# Mutating a minibinder against a PTS glucose/sucrose transporter subunit IIB

The target is the PTS glucose/sucrose transporter subunit IIB from Faecalibacillus faecis.

Target sequence: MLILRYDLMTPGREKIQPKEEKTKAFTYDDMSIELLDALGGKTNVLCVDHCITRLRVEVKNISIIDKQALSNMNFSHIVETSGHEIQIIIGTEVQFIAEILNEILM

Starting binder sequence: SNRLTKEEILKKLDEALKKVKNLDEARKEVKRILKEDAGFDDEQADQFFEDIVIIAENKEPKTEKELIALIAEMAQEYLKDFL

A model of the two together, with the target as the first chain:
């Protein structure tokens, strides 16, 4: 039962196959897309930032966020929302998620 | 000190959490290891521990011992990619 699930980088030209298994297709990109959809899509997300484990998202309309979908994701846990900001615990991988979301939002 | 590997830090956390008897001791040990060996400052260590408790409590442990066991498991899972 050894570790090393992801290849770390985006797919494409890179080789991989460390000594563990190739992973399924699930990636930080897939996680980011799920999060974005639950946050109301690109048109609802104004700003994305992060701390060490938390994603901090400013949204246009807090009432359209699908909190149930966020709660059902294994990798995300909602922390109290306030005004137009929602904080979500992702874990120490949060920097990669925030990076992808910011690329999408550009 | 700075020679601890990822595996050594994770092992140190696991061993320390097996010896604690309550949540307060768990908090102190996790914060200590994160600050001494993983480069966290005090507030980062606090936030990480608080977040792990939130995640562990969402799994609805029935006792403090079960909560601490879940904290140990979640700390391993959530820290390994950071280190």
């Amino acid at each position: 039962m050894l570790i090393l699930r992801y290849d770390l980088m985006t797919p494409g030209r890179e080789k991989i196959q460390p000594k563990e298994e190739k992973t399924k297709a699930f990636t930080y990109d897939d996680m980011s897309i799920e999060l974005l959809d639950a946050l109301g899509g690109k048109t609802n997300v104004l700003c994305v930032d992060h701390c060490i484990t938390r994603l901090r998202v400013e949204v246009k309309n807090i009432s359209i966020i699908d909190k149930q979908a966020l709660s059902n994701m294994n990798f995300s846990h909602i922390v109290e929302t306030s005004g137009h900001e929602i904080q979500i615990i992702i874990g120490t991988e949060v920097q990669f998620i925030a990076e992808i979301l910011n690329e999408i939002l550009m | 000190s700075n020679r601890l590997t990822k595996e050594e830090i994770l092992k140190k956390l696991d061993e320390a959490l097996k010896k604690v008897k309550n949540l307060d001791e768990a908090r102190k040990e996790v914060k200590r290891i994160l600050k001494e060996d993983a480069g966290f400052d005090d507030e980062q260590a606090d936030q990480f521990f608080e977040d792990i408790v939130i995640i562990a409590e969402n799994k609805e442990p029935k006792t403090e011992k079960e909560l601490i066991a879940l904290i140990a498991e979640m700390a391993q899972e959530y820290l390994k990619d950071f280190l």

However plausible they seem, all structures and binding effects here are computed predictions, not measurements.

## F40Q, E50Y and D51S

Problem: How do F40Q, in a binder loop, and E50Y and D51S, in helix 3, together affect the predicted thermodynamic favorability of binding?

Solution: It goes down. The mutations remove an aromatic ring and two negative charges, and add a ring elsewhere. Neither the start nor the variant can be placed reliably on the target, so contacts cannot explain the loss. The start remains the running best.

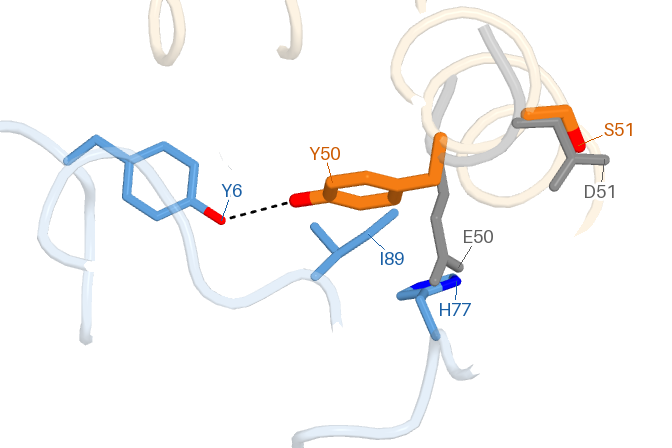
E50Y and D51S near target Tyr6, His77 and Ile89, with the old binder overlaid on the new pose, old side chains gray, new ones orange and target residues blue. Only one of the repeated predictions is pictured each time, with dashes for its possible hydrogen bonds; the text goes by what most predictions agree on, which may be fewer bonds.

## F40Y

Problem: Which direction does the predicted affinity move with F40Y?

Solution: Downward. Tyrosine keeps the ring of the binder's Phe40 and adds a hydroxyl, which can be costly to bury without a partner. With both poses uncertain, that explanation is only a guess.

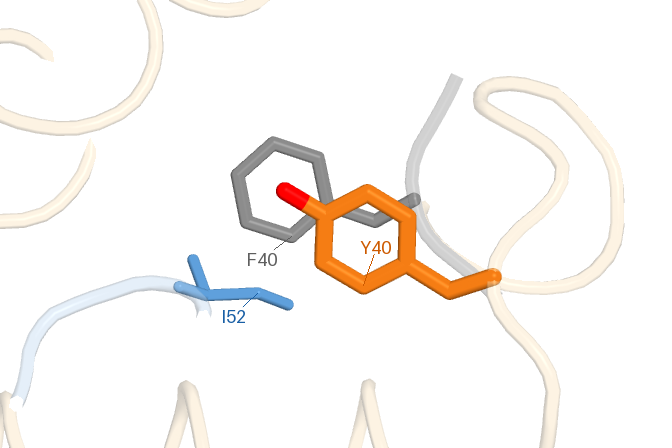
F40Y beside target Ile52.

## Q44I

Problem: Which better describes the helix 3 variant Q44I in the predictions: a stronger binder than the running best, or a weaker one?

Solution: Neither; it is predicted to bind about equally. A branched hydrocarbon replaces a polar amide, but the binder still finds no dependable placement. Gln44 stays.

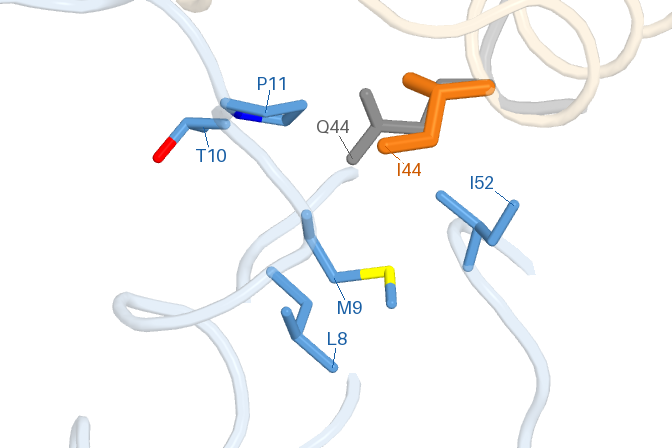
Q44I near target Leu8, Met9, Thr10, Pro11 and Ile52, with the old binder overlaid on the new pose.

## D51E

Problem: True or false: relative to the running best, D51E is predicted to favor binding.

Solution: False; it is predicted to disfavor binding. Glutamate keeps the charge of the binder's Asp51 but holds it one carbon farther out. Reach may therefore matter, though there is no trustworthy pose to confirm it.

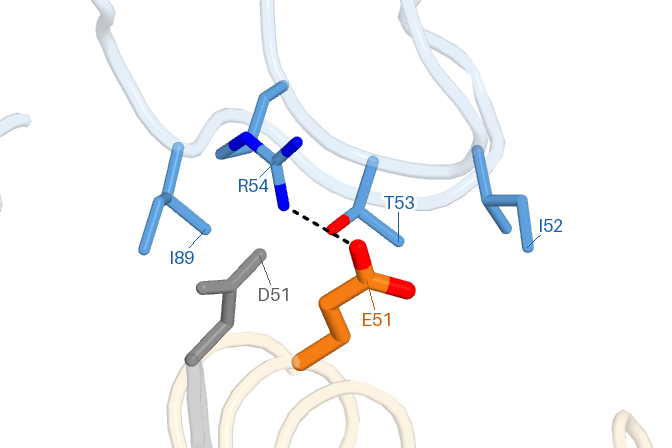
D51E with target Ile52, Thr53, Arg54 and Ile89.

## D51Y

Problem: Up, down, or flat: predicted binding after D51Y?

Solution: Down. A large neutral ring replaces the binder's short acid. Either the bulk or the lost charge could be responsible, and the docking remains too uncertain to tell. Asp51 stays.

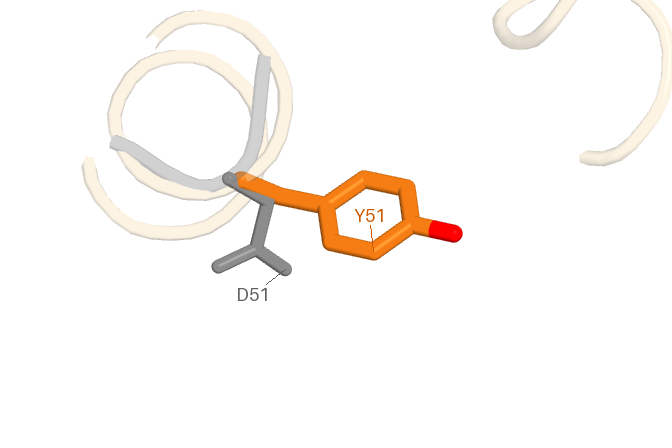
D51Y, with the old binder overlaid on the new pose and no target residue close enough to draw.

## F48I

Problem: How is the computed favorability of binding affected by F48I, in helix 3?

Solution: It is essentially unaffected. The position stays hydrophobic while losing its ring. Since neither design docks convincingly, the tie says little about what a formed interface would need here. The binder keeps Phe48.

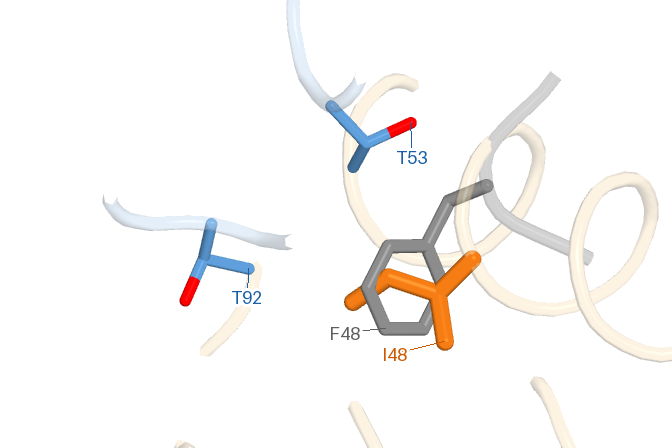
F48I with target Thr53 and Thr92.

## Q76L

Problem: Which way does the predicted affinity move with Q76L, in helix 4?

Solution: Upward. The binder now takes a credible pose, yet its Leu76 makes no lasting contact with the target. The benefit is presumably indirect: leucine suits helices and may steady the binder's own fold. Q76L is carried forward in the new running best.

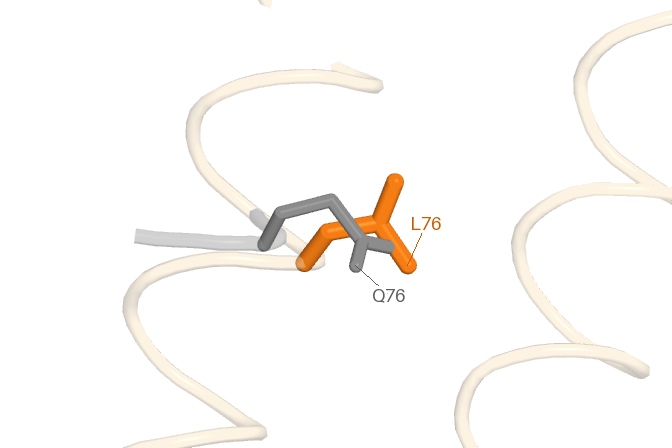
Q76L, with no target residue close enough to draw.

## Q47Y

Problem: Is the helix 3 variant Q47Y predicted to be a stronger binder than the running best, or a weaker one?

Solution: A much weaker one, by prediction. The binder's Gln47 hydrogen-bonds to the backbone of target Ile52 and lies against Ile52 and Arg54. With tyrosine, the pose becomes unreliable. The likely difficulty is a ring too bulky for a position so close to the target's loop.

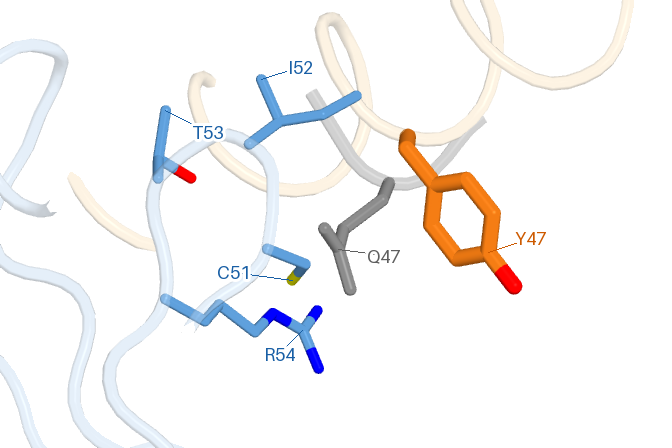
Q47Y with target Cys51, Ile52, Thr53 and Arg54.

## D81N

Problem: True or false: D81N, in helix 4, is expected to favor binding relative to the running best.

Solution: True, and the predicted gain is large. The binder's Asp81 rests against Glu93, in a target helix, bringing two negative charges together. Asn81 keeps that contact and forms a hydrogen bond to Glu93. Asparagine is nearly the same shape but is neutral and can donate hydrogen bonds, so it apparently turns repulsion into attraction. D81N joins Q76L in the running best.

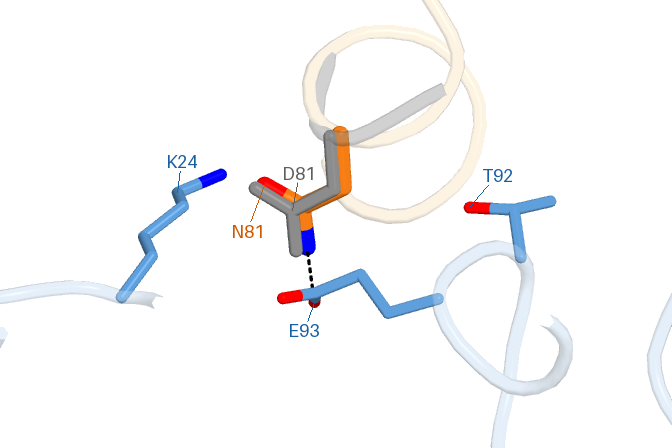
D81N with target Lys24, Thr92 and Glu93, the old binder overlaid on the new pose.

## D51G

Problem: Does predicted binding go up, go down or stay flat after D51G?

Solution: Down, steeply. In the running best, the binder's Asp51 hydrogen-bonds to target Thr53, forms a salt bridge with Arg54, and nestles against both of them and Ile89. Glycine has no side chain to do this work and tends to loosen helices. Either change could explain why the variant has no reliable placement.

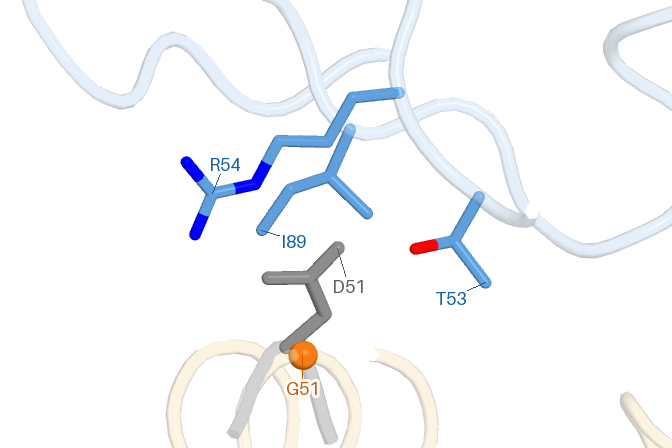
D51G with target Thr53, Arg54 and Ile89, the variant overlaid on the earlier design's pose.

## F48M

Problem: What does F48M do to the modelled favorability of binding?

Solution: It goes down sharply. The binder's Phe48 leans on target Thr92, whereas Met48 only grazes Thr53. Helix 4 suffers too: binder Tyr78 loses its backbone hydrogen bond to target Thr92, and Asn81 loses its hydrogen bond and contact with Glu93. In this docked arrangement, the rigid ring may brace the neighboring contacts in a way flexible methionine cannot.

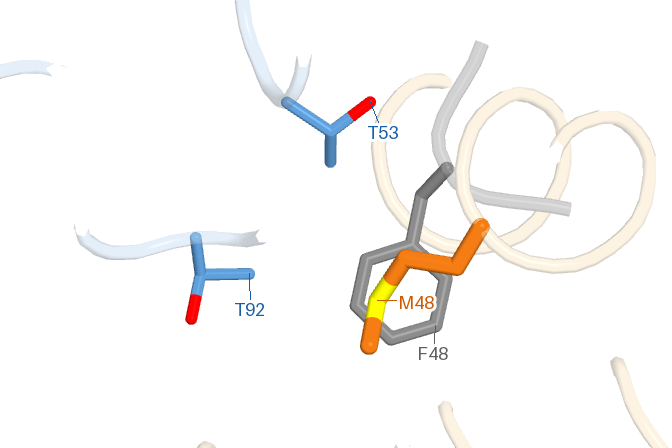
F48M with target Thr53 and Thr92.

## Q44S

Problem: In which direction does Q44S move the expected affinity?

Solution: Far downward. The binder's Gln44 and its replacement both just brush target Ile52, so the direct contact does not explain the drop. Elsewhere, binder Gln47 stops resting against Ile52, and Phe48 comes away from target Thr92. Serine is small and a poor helix former, so it may unsettle this stretch of helix 3.

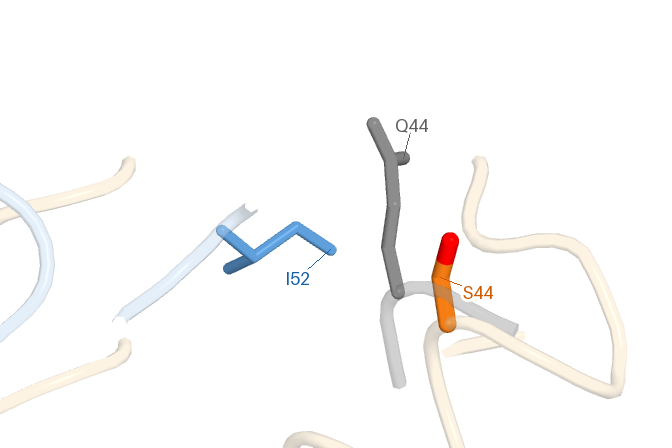
Q44S beside target Ile52.

## L70Y, E73D and F82L

Problem: With L70Y, E73D and F82L, all in helix 4, is the variant predicted to bind more strongly than the running best, or more weakly?

Solution: More weakly, in the prediction. Binder positions 70 and 73 have no persistent contact with the target before or after. Phe82 spans target Ile52 and Thr92, while the smaller Leu82 reaches only Thr92. The pose shifts, and binder Gln47 also loses its packing against Ile52. The missing ring is a plausible cause, but these mutations cannot be judged separately.

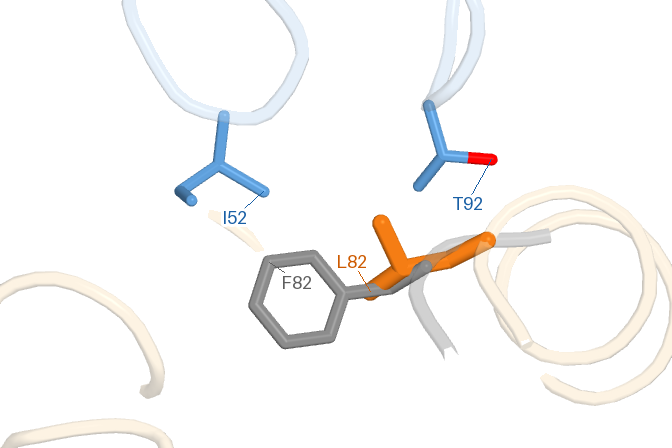
F82L with target Ile52 and Thr92.

## N81T

Problem: True or false: the predictions favor N81T over the running best.

Solution: False; it is predicted to disfavor binding heavily. The binder's Asn81 touches and hydrogen-bonds to target Glu93, whereas Thr81 bonds to Thr92 instead. Packing is also lost between binder Gln47 and target Ile52, Phe48 and Thr92, and Tyr78 and Thr53. Being neutral and polar seems insufficient here: the amide's reach toward Glu93 probably helps hold the binder in register.

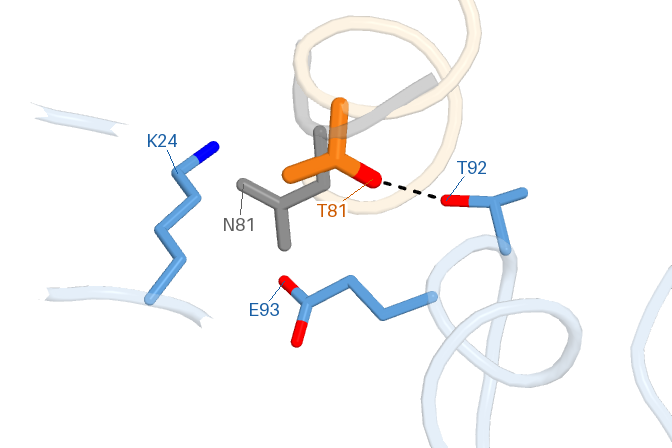
N81T with target Lys24, Thr92 and Glu93.

## D51I

Problem: Up, down, or flat: computed binding after D51I?

Solution: Down, by a wide margin, and the pose is no longer dependable. Isoleucine might seem suited to target Ile89, but it cannot replace the binder aspartate's hydrogen bond to Thr53 or its salt bridge with Arg54. Together with the results for glutamate, tyrosine and glycine, this suggests that position 51 needs both a negative charge and a short reach.

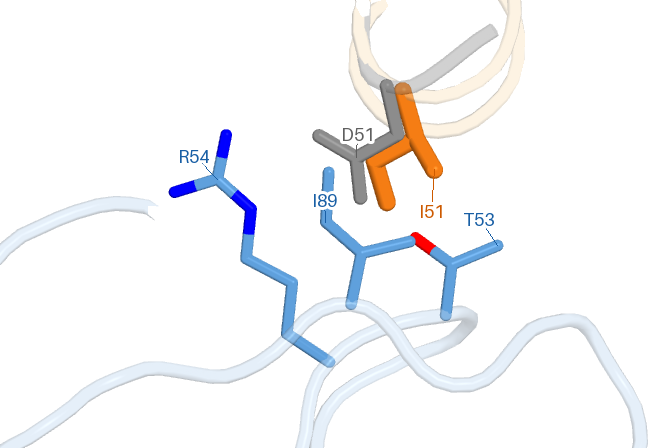
D51I with target Thr53, Arg54 and Ile89, the variant overlaid on the earlier design's pose.

## Q47I, I55V and A69G

Problem: How do Q47I and I55V, in helix 3, and A69G, in helix 4, together affect the predicted favorability of binding?

Solution: It goes up. The binder's Ile47 still sits against target Ile52, but gives up glutamine's hydrogen bond to that residue's backbone and its contact with Arg54. Val55 covers target His77 and Ile89, as Ile55 does, and position 69 has no consistent target contact either way.

A compact hydrophobic side chain may suit Ile52 well, although no single mutation can be credited. The hydrogen bond is evidently dispensable in this combination, which fits bulk being the trouble with Q47Y. All three mutations enter the running best.

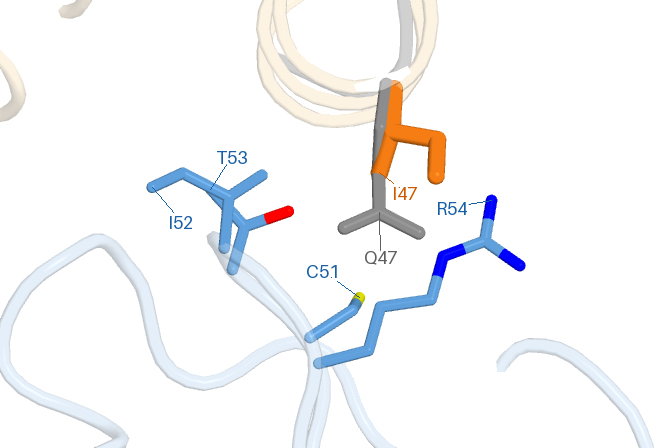
Q47I with target Cys51, Ile52, Thr53 and Arg54.

## K18G, F48M and E73D

Problem: Which direction does the predicted affinity move with K18G, in helix 1, combined with F48M and E73D?

Solution: Downward, and a long way. Of the original binder residues, only Phe48 holds a contact with the target, at Thr92, and the variant cannot be placed with confidence. F48M is damaging alone in an earlier design, making it the leading suspect. Glycine and aspartate may also weaken their helices.

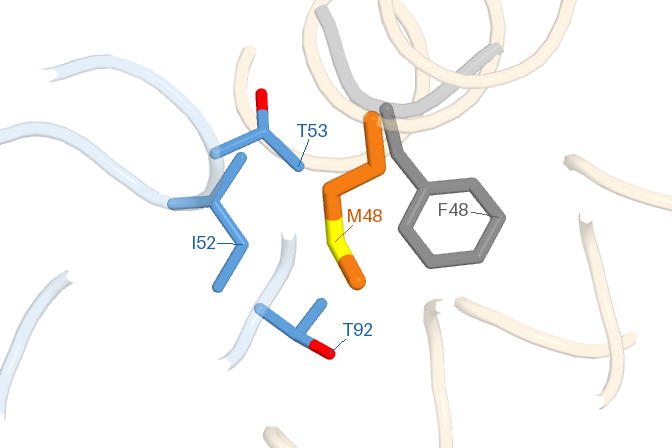
F48M with target Ile52, Thr53 and Thr92, the variant overlaid on the earlier design's pose.

## What the target wants from a binder

The best design overall carries Q47I, I55V, A69G, Q76L and D81N. It has a confidently modelled interface and is predicted to bind far better than the start.

Final binder sequence: SNRLTKEEILKKLDEALKKVKNLDEARKEVKRILKEDAGFDDEQADIFFEDIVIVAENKEPKTEKELIGLIAEMALEYLKNFL

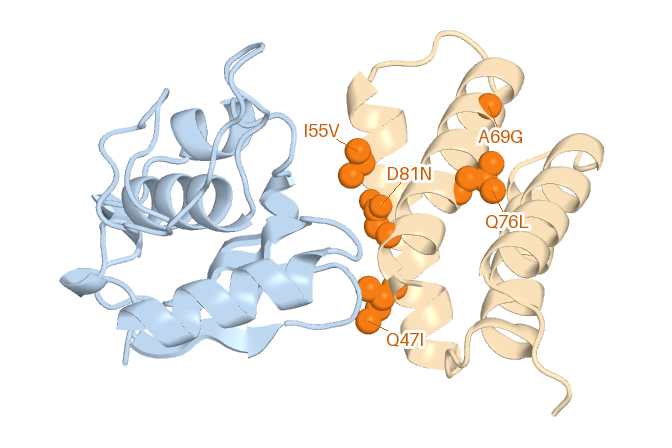
The whole final complex, with the target pale blue, the binder pale orange and the side chains that differ from the start as orange spheres.

The predictions favor polar anchors on binder helices 3 and 4, matched to the target's charges. Position 51 calls for aspartate, which engages target Thr53 and Arg54, while binder Glu50 adds its own salt bridge to Arg54. Position 81 calls for a neutral amide that can donate a hydrogen bond to target Glu93.

Around these anchors, the predictions favor hydrophobic cover. Binder Phe40, Ile47 and Phe82 gather around target Ile52, and Phe48 and Phe82 meet Thr92. Binder Tyr78 lies across target Thr53, Gly91 and Thr92, with a backbone hydrogen bond to Thr92. On the target's strands, Ile89 is covered by binder Ile54 and Val55, and His77 by Val55. Tyr78 and Ile54 are never mutated, so their importance rests on the modelled structure alone.

The predictions disfavor an acid or threonine at binder position 81, every replacement tried for Asp51, tyrosine at 47, methionine at 48 and, less certainly, tyrosine at 40 and leucine at 82. They also favor leucine at 76 and disfavor serine at 44, so residues with little or no target contact deserve attention too, probably because they support the helices that carry the interface.